# Mutating a nanobody against a Xanthomonas helix-turn-helix regulator

The starting design was a nanobody modeled against the helices and connecting loops of a helix-turn-helix transcriptional regulator from Xanthomonas. All structures and binding outcomes here were computed, not measured.

Target: MDIGVRLMQARRNAGFTLRELAALLGVAHSTLGHWENNRSVPNARHLLKIAELTGVDAYVLLTGKPSKLNQTDSDSLPLPVGKRMA

Starting design: EVQLVESGGGLVQPGGSLTLSCAASGSISSLNVVAWYRQAPGKKRELVAGIMKSGSTKYMDSVKGRFTISRDNAKNSVYLQMNSLRAEDTAVYYCAAVLRRGSYGLRYWGQGTLVTVSS

The nanobody's framework residues Tyr37 and Leu47 lay against target Glu20, while Leu47 and CDR2's Lys58 covered target Leu24. Val33 in CDR1 and Met52 in CDR2 met target Leu53, and binder Lys53 and Ser54 made backbone hydrogen bonds to target Glu52. In CDR3, Val98 rested on target Ala14, Phe16 and Thr54, Gly105 hydrogen-bonded to target Thr54, and Arg107 formed a salt bridge with target Glu20.

Each round mutated the incumbent, the best design so far.

## Round 1: S103L

When S103L was modeled, the complex was stabilized. In CDR3, Ser103 had only grazed target Val56, whereas leucine settled against target Pro66. Its larger nonpolar side chain probably suited the proline ring. The mutation was kept.

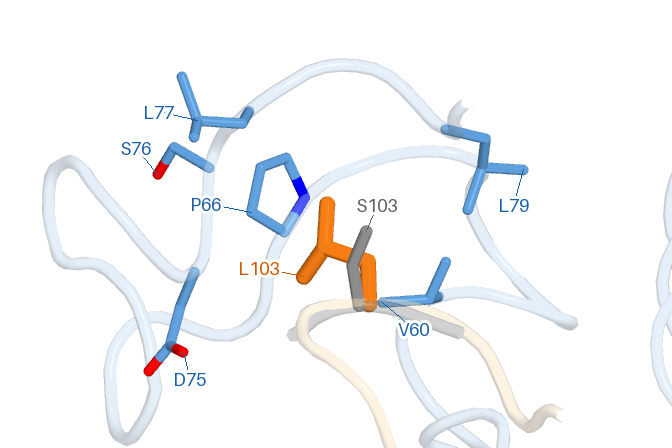
S103L near target Pro66, with the old binder laid onto the new pose, the old side chain gray, the new one orange and target residues blue. In every panel, a dashed line is a polar contact in that particular model; the text follows the consensus of the predictions, so the two can differ.

## Round 2: G105Y

Variant G105Y was predicted to be a severely compromised binder and was dropped. Gly105 in CDR3 had paired backbone to backbone with target Thr54, an approach that may leave no room for a ring. The variant could not be placed reliably.

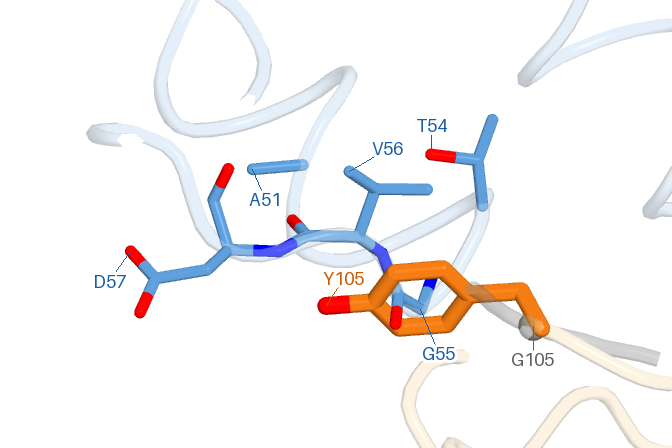
G105Y laid onto the earlier pose, near target Thr54 and Gly55.

## Round 3: R101L

The computed outcome for R101L, against the incumbent, was a loss. Neither arginine nor leucine at this CDR3 position touched the target consistently, so the contacts did not explain the result. Arginine stayed.

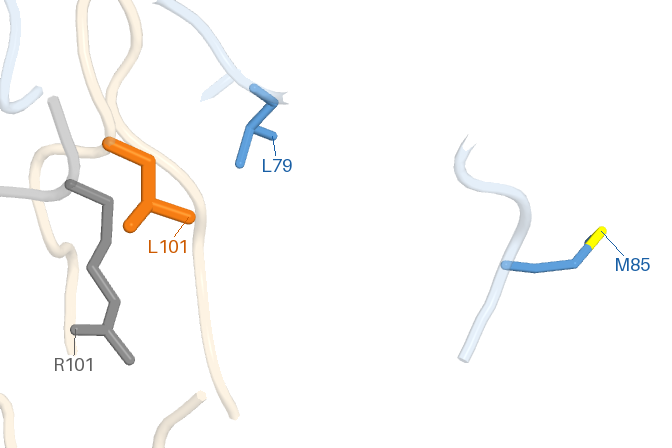
R101L with target Leu79 and Met85.

## Round 4: G50F

Modeling G50F destabilized the complex. In CDR2, phenylalanine pressed against target Leu24, which glycine had hardly reached, but the pose shifted. Although new contacts formed elsewhere, binder Leu47, Lys58 and Met60 lost their packing against target Glu20, Leu24 and Ala23, respectively. The ring probably disturbed its neighbors' fit, and glycine was retained.

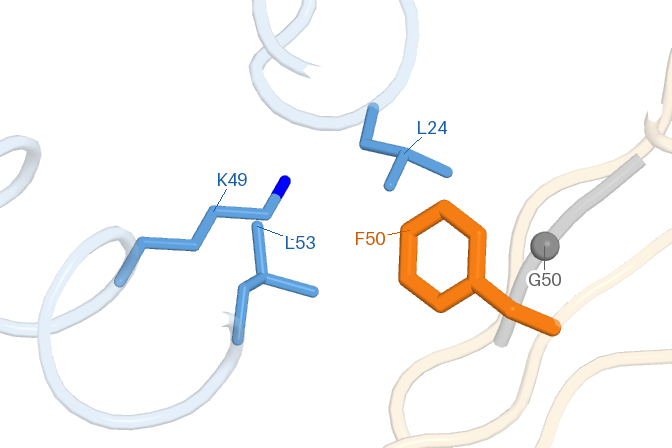
G50F with target Leu24, Lys49 and Leu53.

## Round 5: R107K

Variant R107K behaved as an improved binder in the model. In CDR3, Arg107 had hydrogen-bonded to the backbone of target Ala14 and Gly15. Lysine kept the Gly15 bond and lay along target Ala14, Gly15 and Phe16. The salt bridge to target Glu20 was absent here, though lysine formed it in later models.

Binder Tyr37 also gained a hydrogen bond to target Glu20, and binder Tyr104 reached target Asn13. The slimmer cation may have let these neighbors settle. R107K was carried forward.

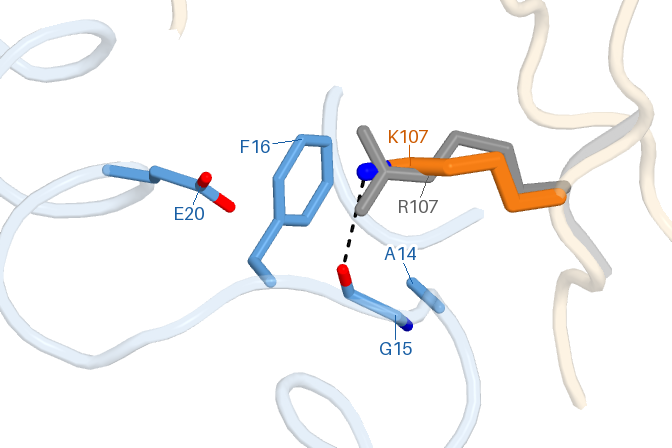
R107K with target Ala14, Gly15, Phe16 and Glu20.

## Round 6: M52H and S54K

Together, M52H and S54K gave a predicted loss against the incumbent. In CDR2, Met52 had spanned target Lys49, Glu52 and Leu53. Histidine kept only Leu53 of these, adding a hydrogen bond to the backbone of target Leu24. Binder Lys54 lost serine's backbone hydrogen bond to target Glu52. Either mutation could have been responsible, and both were discarded.

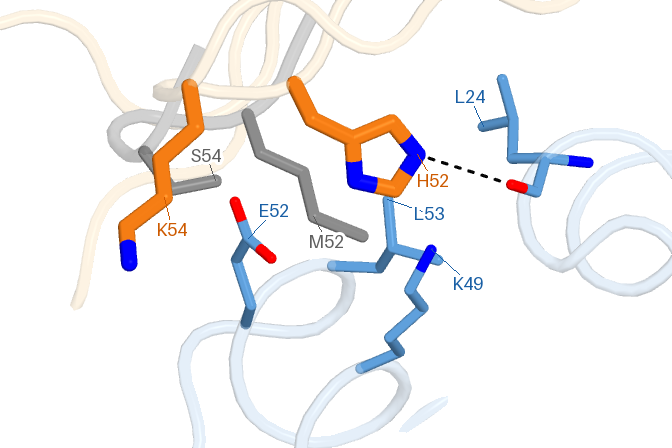
M52H and S54K with target Leu24, Lys49, Glu52 and Leu53.

## Round 7: K58Q and L106Q

When K58Q and L106Q were modeled together, the complex was stabilized. Gln58 in CDR2 covered target Leu24 as lysine had. Gln106 in CDR3 brushed target Asn13 and Ala14, where leucine had brushed only Asn13. Binder Val98 lost contact with target Ala14, and binder Arg100 lost a hydrogen bond to target Gly55. These contacts did not account for the gain, and neither mutation could be credited alone. Both joined the incumbent.

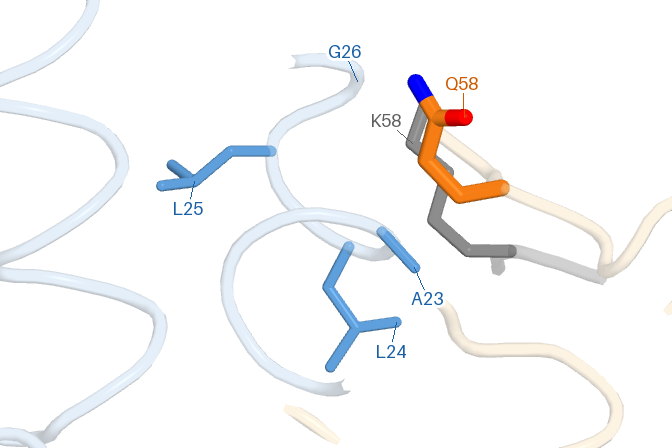
K58Q with target Ala23, Leu24, Leu25 and Gly26.

## Round 8: R101Q

Variant R101Q was predicted to bind about as well as the incumbent. Like arginine, glutamine made no lasting target contact, suggesting that this CDR3 charge was dispensable. The incumbent stood.

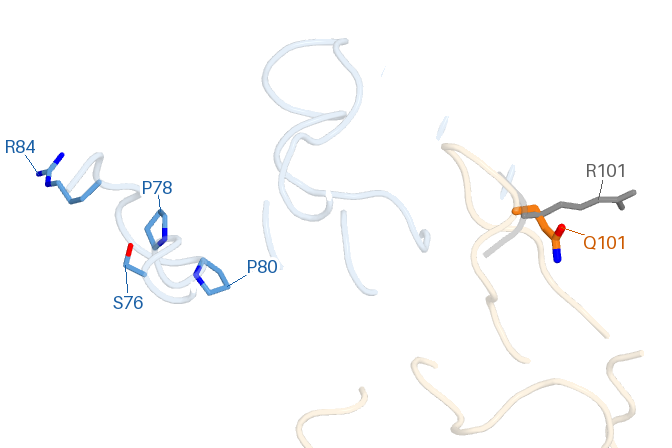
R101Q with target Ser76, Pro78, Pro80 and Arg84.

## Round 9: Y104N

The computed outcome for Y104N was a wash. In CDR3, Tyr104 had lain across target Gln9, Ala10, Asn13 and Val56, while the smaller asparagine made only glancing contacts. The pose shifted, and binder Gly105 lost a backbone hydrogen bond to target Ala14. New packing may have compensated: binder Val2 and Leu99 met target Leu77, and binder Arg100 met target Asp73. Tyrosine stayed.

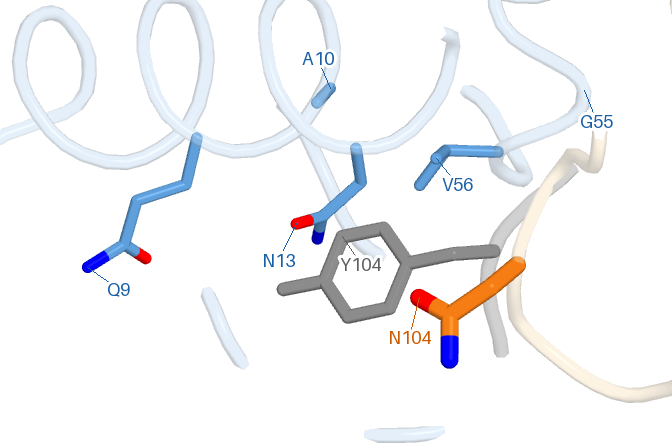
Y104N with target Gln9, Ala10, Asn13 and Val56.

## Round 10: V33W

When V33W was modeled, the complex was strongly destabilized. In CDR1, Val33 had sat against target Glu52 and Leu53. Tryptophan touched target Phe16, Leu24 and Leu53, but framework Leu47 and Met60 lost their packing against target Glu20 and Ala23. The bulky ring may have pushed the framework off that helix, and it was rejected.

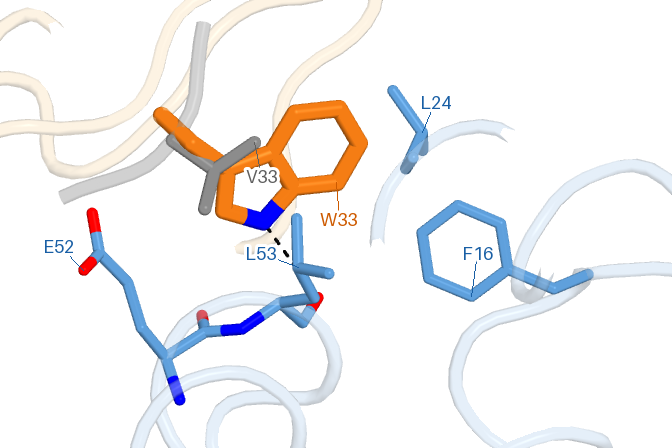
V33W with target Phe16, Leu24, Glu52 and Leu53.

## Round 11: L103E and K107W

The variant carrying L103E and K107W behaved as a much poorer binder in the model, with no dependable pose. In CDR3, Leu103 had covered target Pro66, and Lys107 had bonded to target Gly15 and Glu20. Charging a nonpolar contact or replacing the cation with a large ring could each have been costly. Neither mutation was kept.

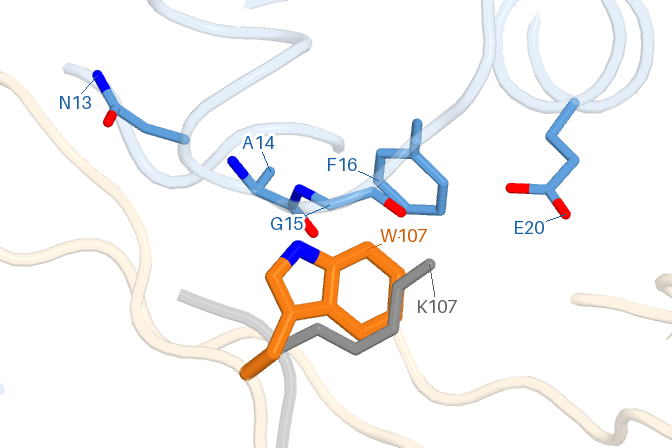
K107W laid onto the earlier pose, near target Gly15, Phe16 and Glu20.

## Round 12: Q58V

Against the incumbent, Q58V was a predicted loss. Both CDR2 side chains contacted target Leu24. Target Glu52 gained a backbone hydrogen bond with binder Ser54 but lost its packing with binder Val33. That exchange offered no clear explanation, and glutamine remained.

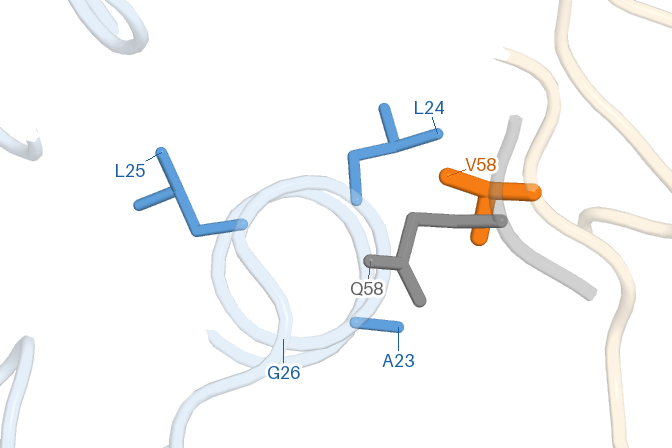
Q58V with target Ala23, Leu24, Leu25 and Gly26.

## Round 13: R101L and G105I

Modeling R101L with G105I greatly destabilized the complex and left its pose uncertain. In the incumbent's CDR3, Arg101 had no stable target partner, while Gly105 bonded to the backbones of target Ala14 and Thr54. Branched isoleucine plausibly obstructed that pairing, but R101L had already been unfavorable alone and may have contributed. Both were dropped.

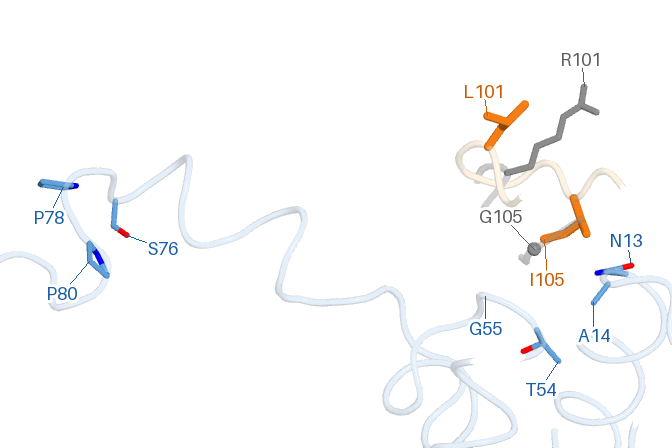
G105I and R101L with target Ala14, Thr54 and Pro78.

## Round 14: R101V

Variant R101V behaved much like the incumbent in the model and was not adopted. Neither side chain at this CDR3 site held a target contact. Since valine was tolerated, hydrophobicity alone seemed unlikely to explain leucine's loss on an earlier incumbent.

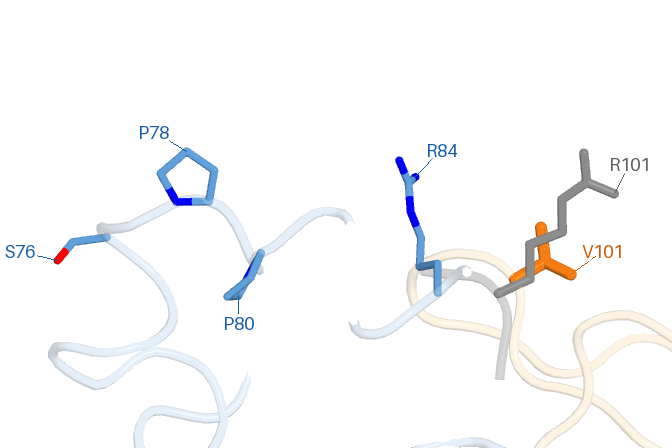
R101V with target Ser76, Pro78, Pro80 and Arg84.

## Round 15: G105F

The computed outcome for G105F was a large loss. Glycine had tied CDR3 to the backbones of target Ala14 and Thr54, but no trustworthy pose emerged with phenylalanine. The resemblance to G105Y implicated bulk rather than tyrosine's hydroxyl, though glycine's backbone flexibility may also have mattered. Glycine stayed.

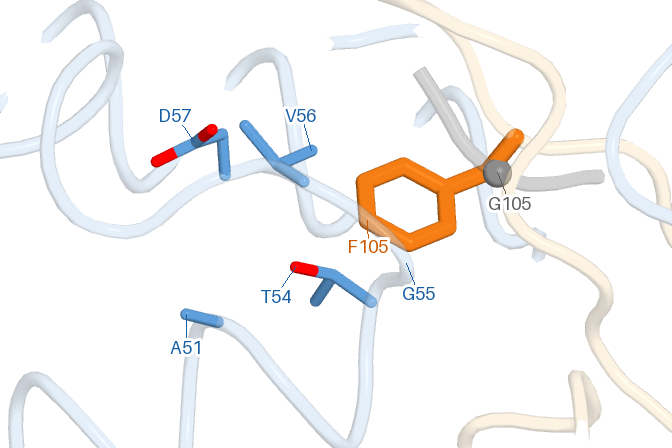
G105F laid onto the earlier pose, near target Thr54 and Gly55.

## Round 16: V33R

When V33R was modeled, the complex was destabilized. The nanobody took a different pose, trading valine's CDR1 contacts with target Glu52 and Leu53 for packing against target Phe16 and a hydrogen bond to the backbone of target Ala14. Like tryptophan, arginine was probably too large for the original site. Valine was retained.

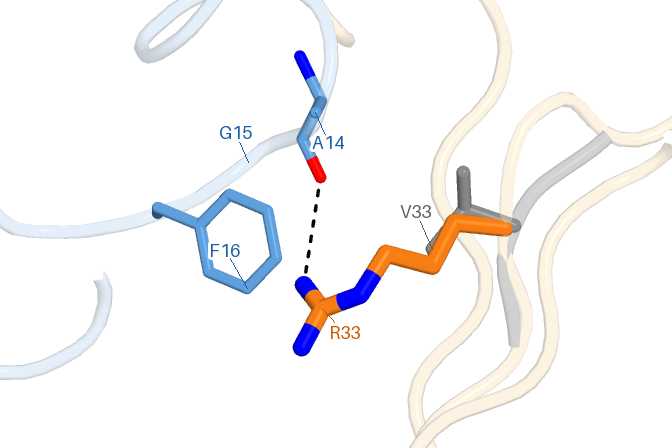
V33R near target Ala14, Gly15 and Phe16, with the old binder laid onto the new pose.

## The resulting design: K58Q, S103L, L106Q and R107K

The incumbent from round 7 was the best overall. It was predicted to bind far better than the starting design, with a confidently modeled interface.

Final design: EVQLVESGGGLVQPGGSLTLSCAASGSISSLNVVAWYRQAPGKKRELVAGIMKSGSTQYMDSVKGRFTISRDNAKNSVYLQMNSLRAEDTAVYYCAAVLRRGLYGQKYWGQGTLVTVSS

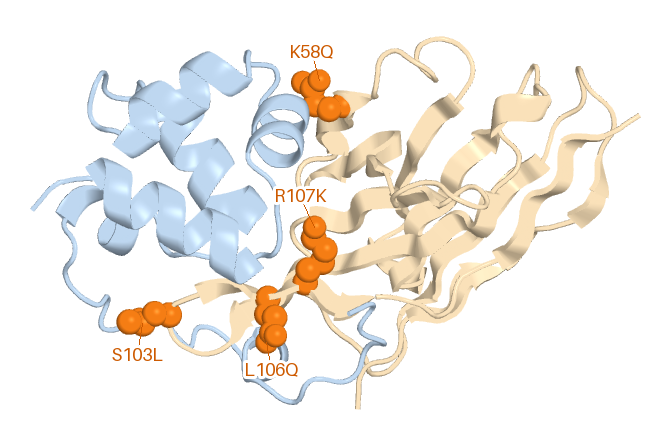
The whole final complex, with the target pale blue, the binder pale orange and side chains that differ from the start as orange spheres.

## What this target wants from a binder

In CDR3, the predictions favored glycine at 105 for backbone pairing with target Ala14 and Thr54, nonpolar leucine at 103 against target Pro66, and lysine over arginine at 107 beside target Gly15 and Glu20. Binder position 104 accepted tyrosine or asparagine, and 101 accepted arginine, glutamine or valine.

Elsewhere, they favored the binder's compact Val33 and flexible Met52 against target Glu52 and Leu53, although Met52 was changed only alongside Ser54. Framework Tyr37, Leu47 and Met60 held the target helix bearing Glu20 and Leu24. Glutamines at binder positions 58 and 106 were favored as a pair.

The predictions argued most strongly against bulk at binder positions 33 and 105 and against L103E with K107W. They also disfavored G50F, Q58V, R101L and M52H with S54K. At binder positions 33 and 50, larger side chains made new contacts yet weakened predicted binding, so a new contact was best judged alongside those it displaced.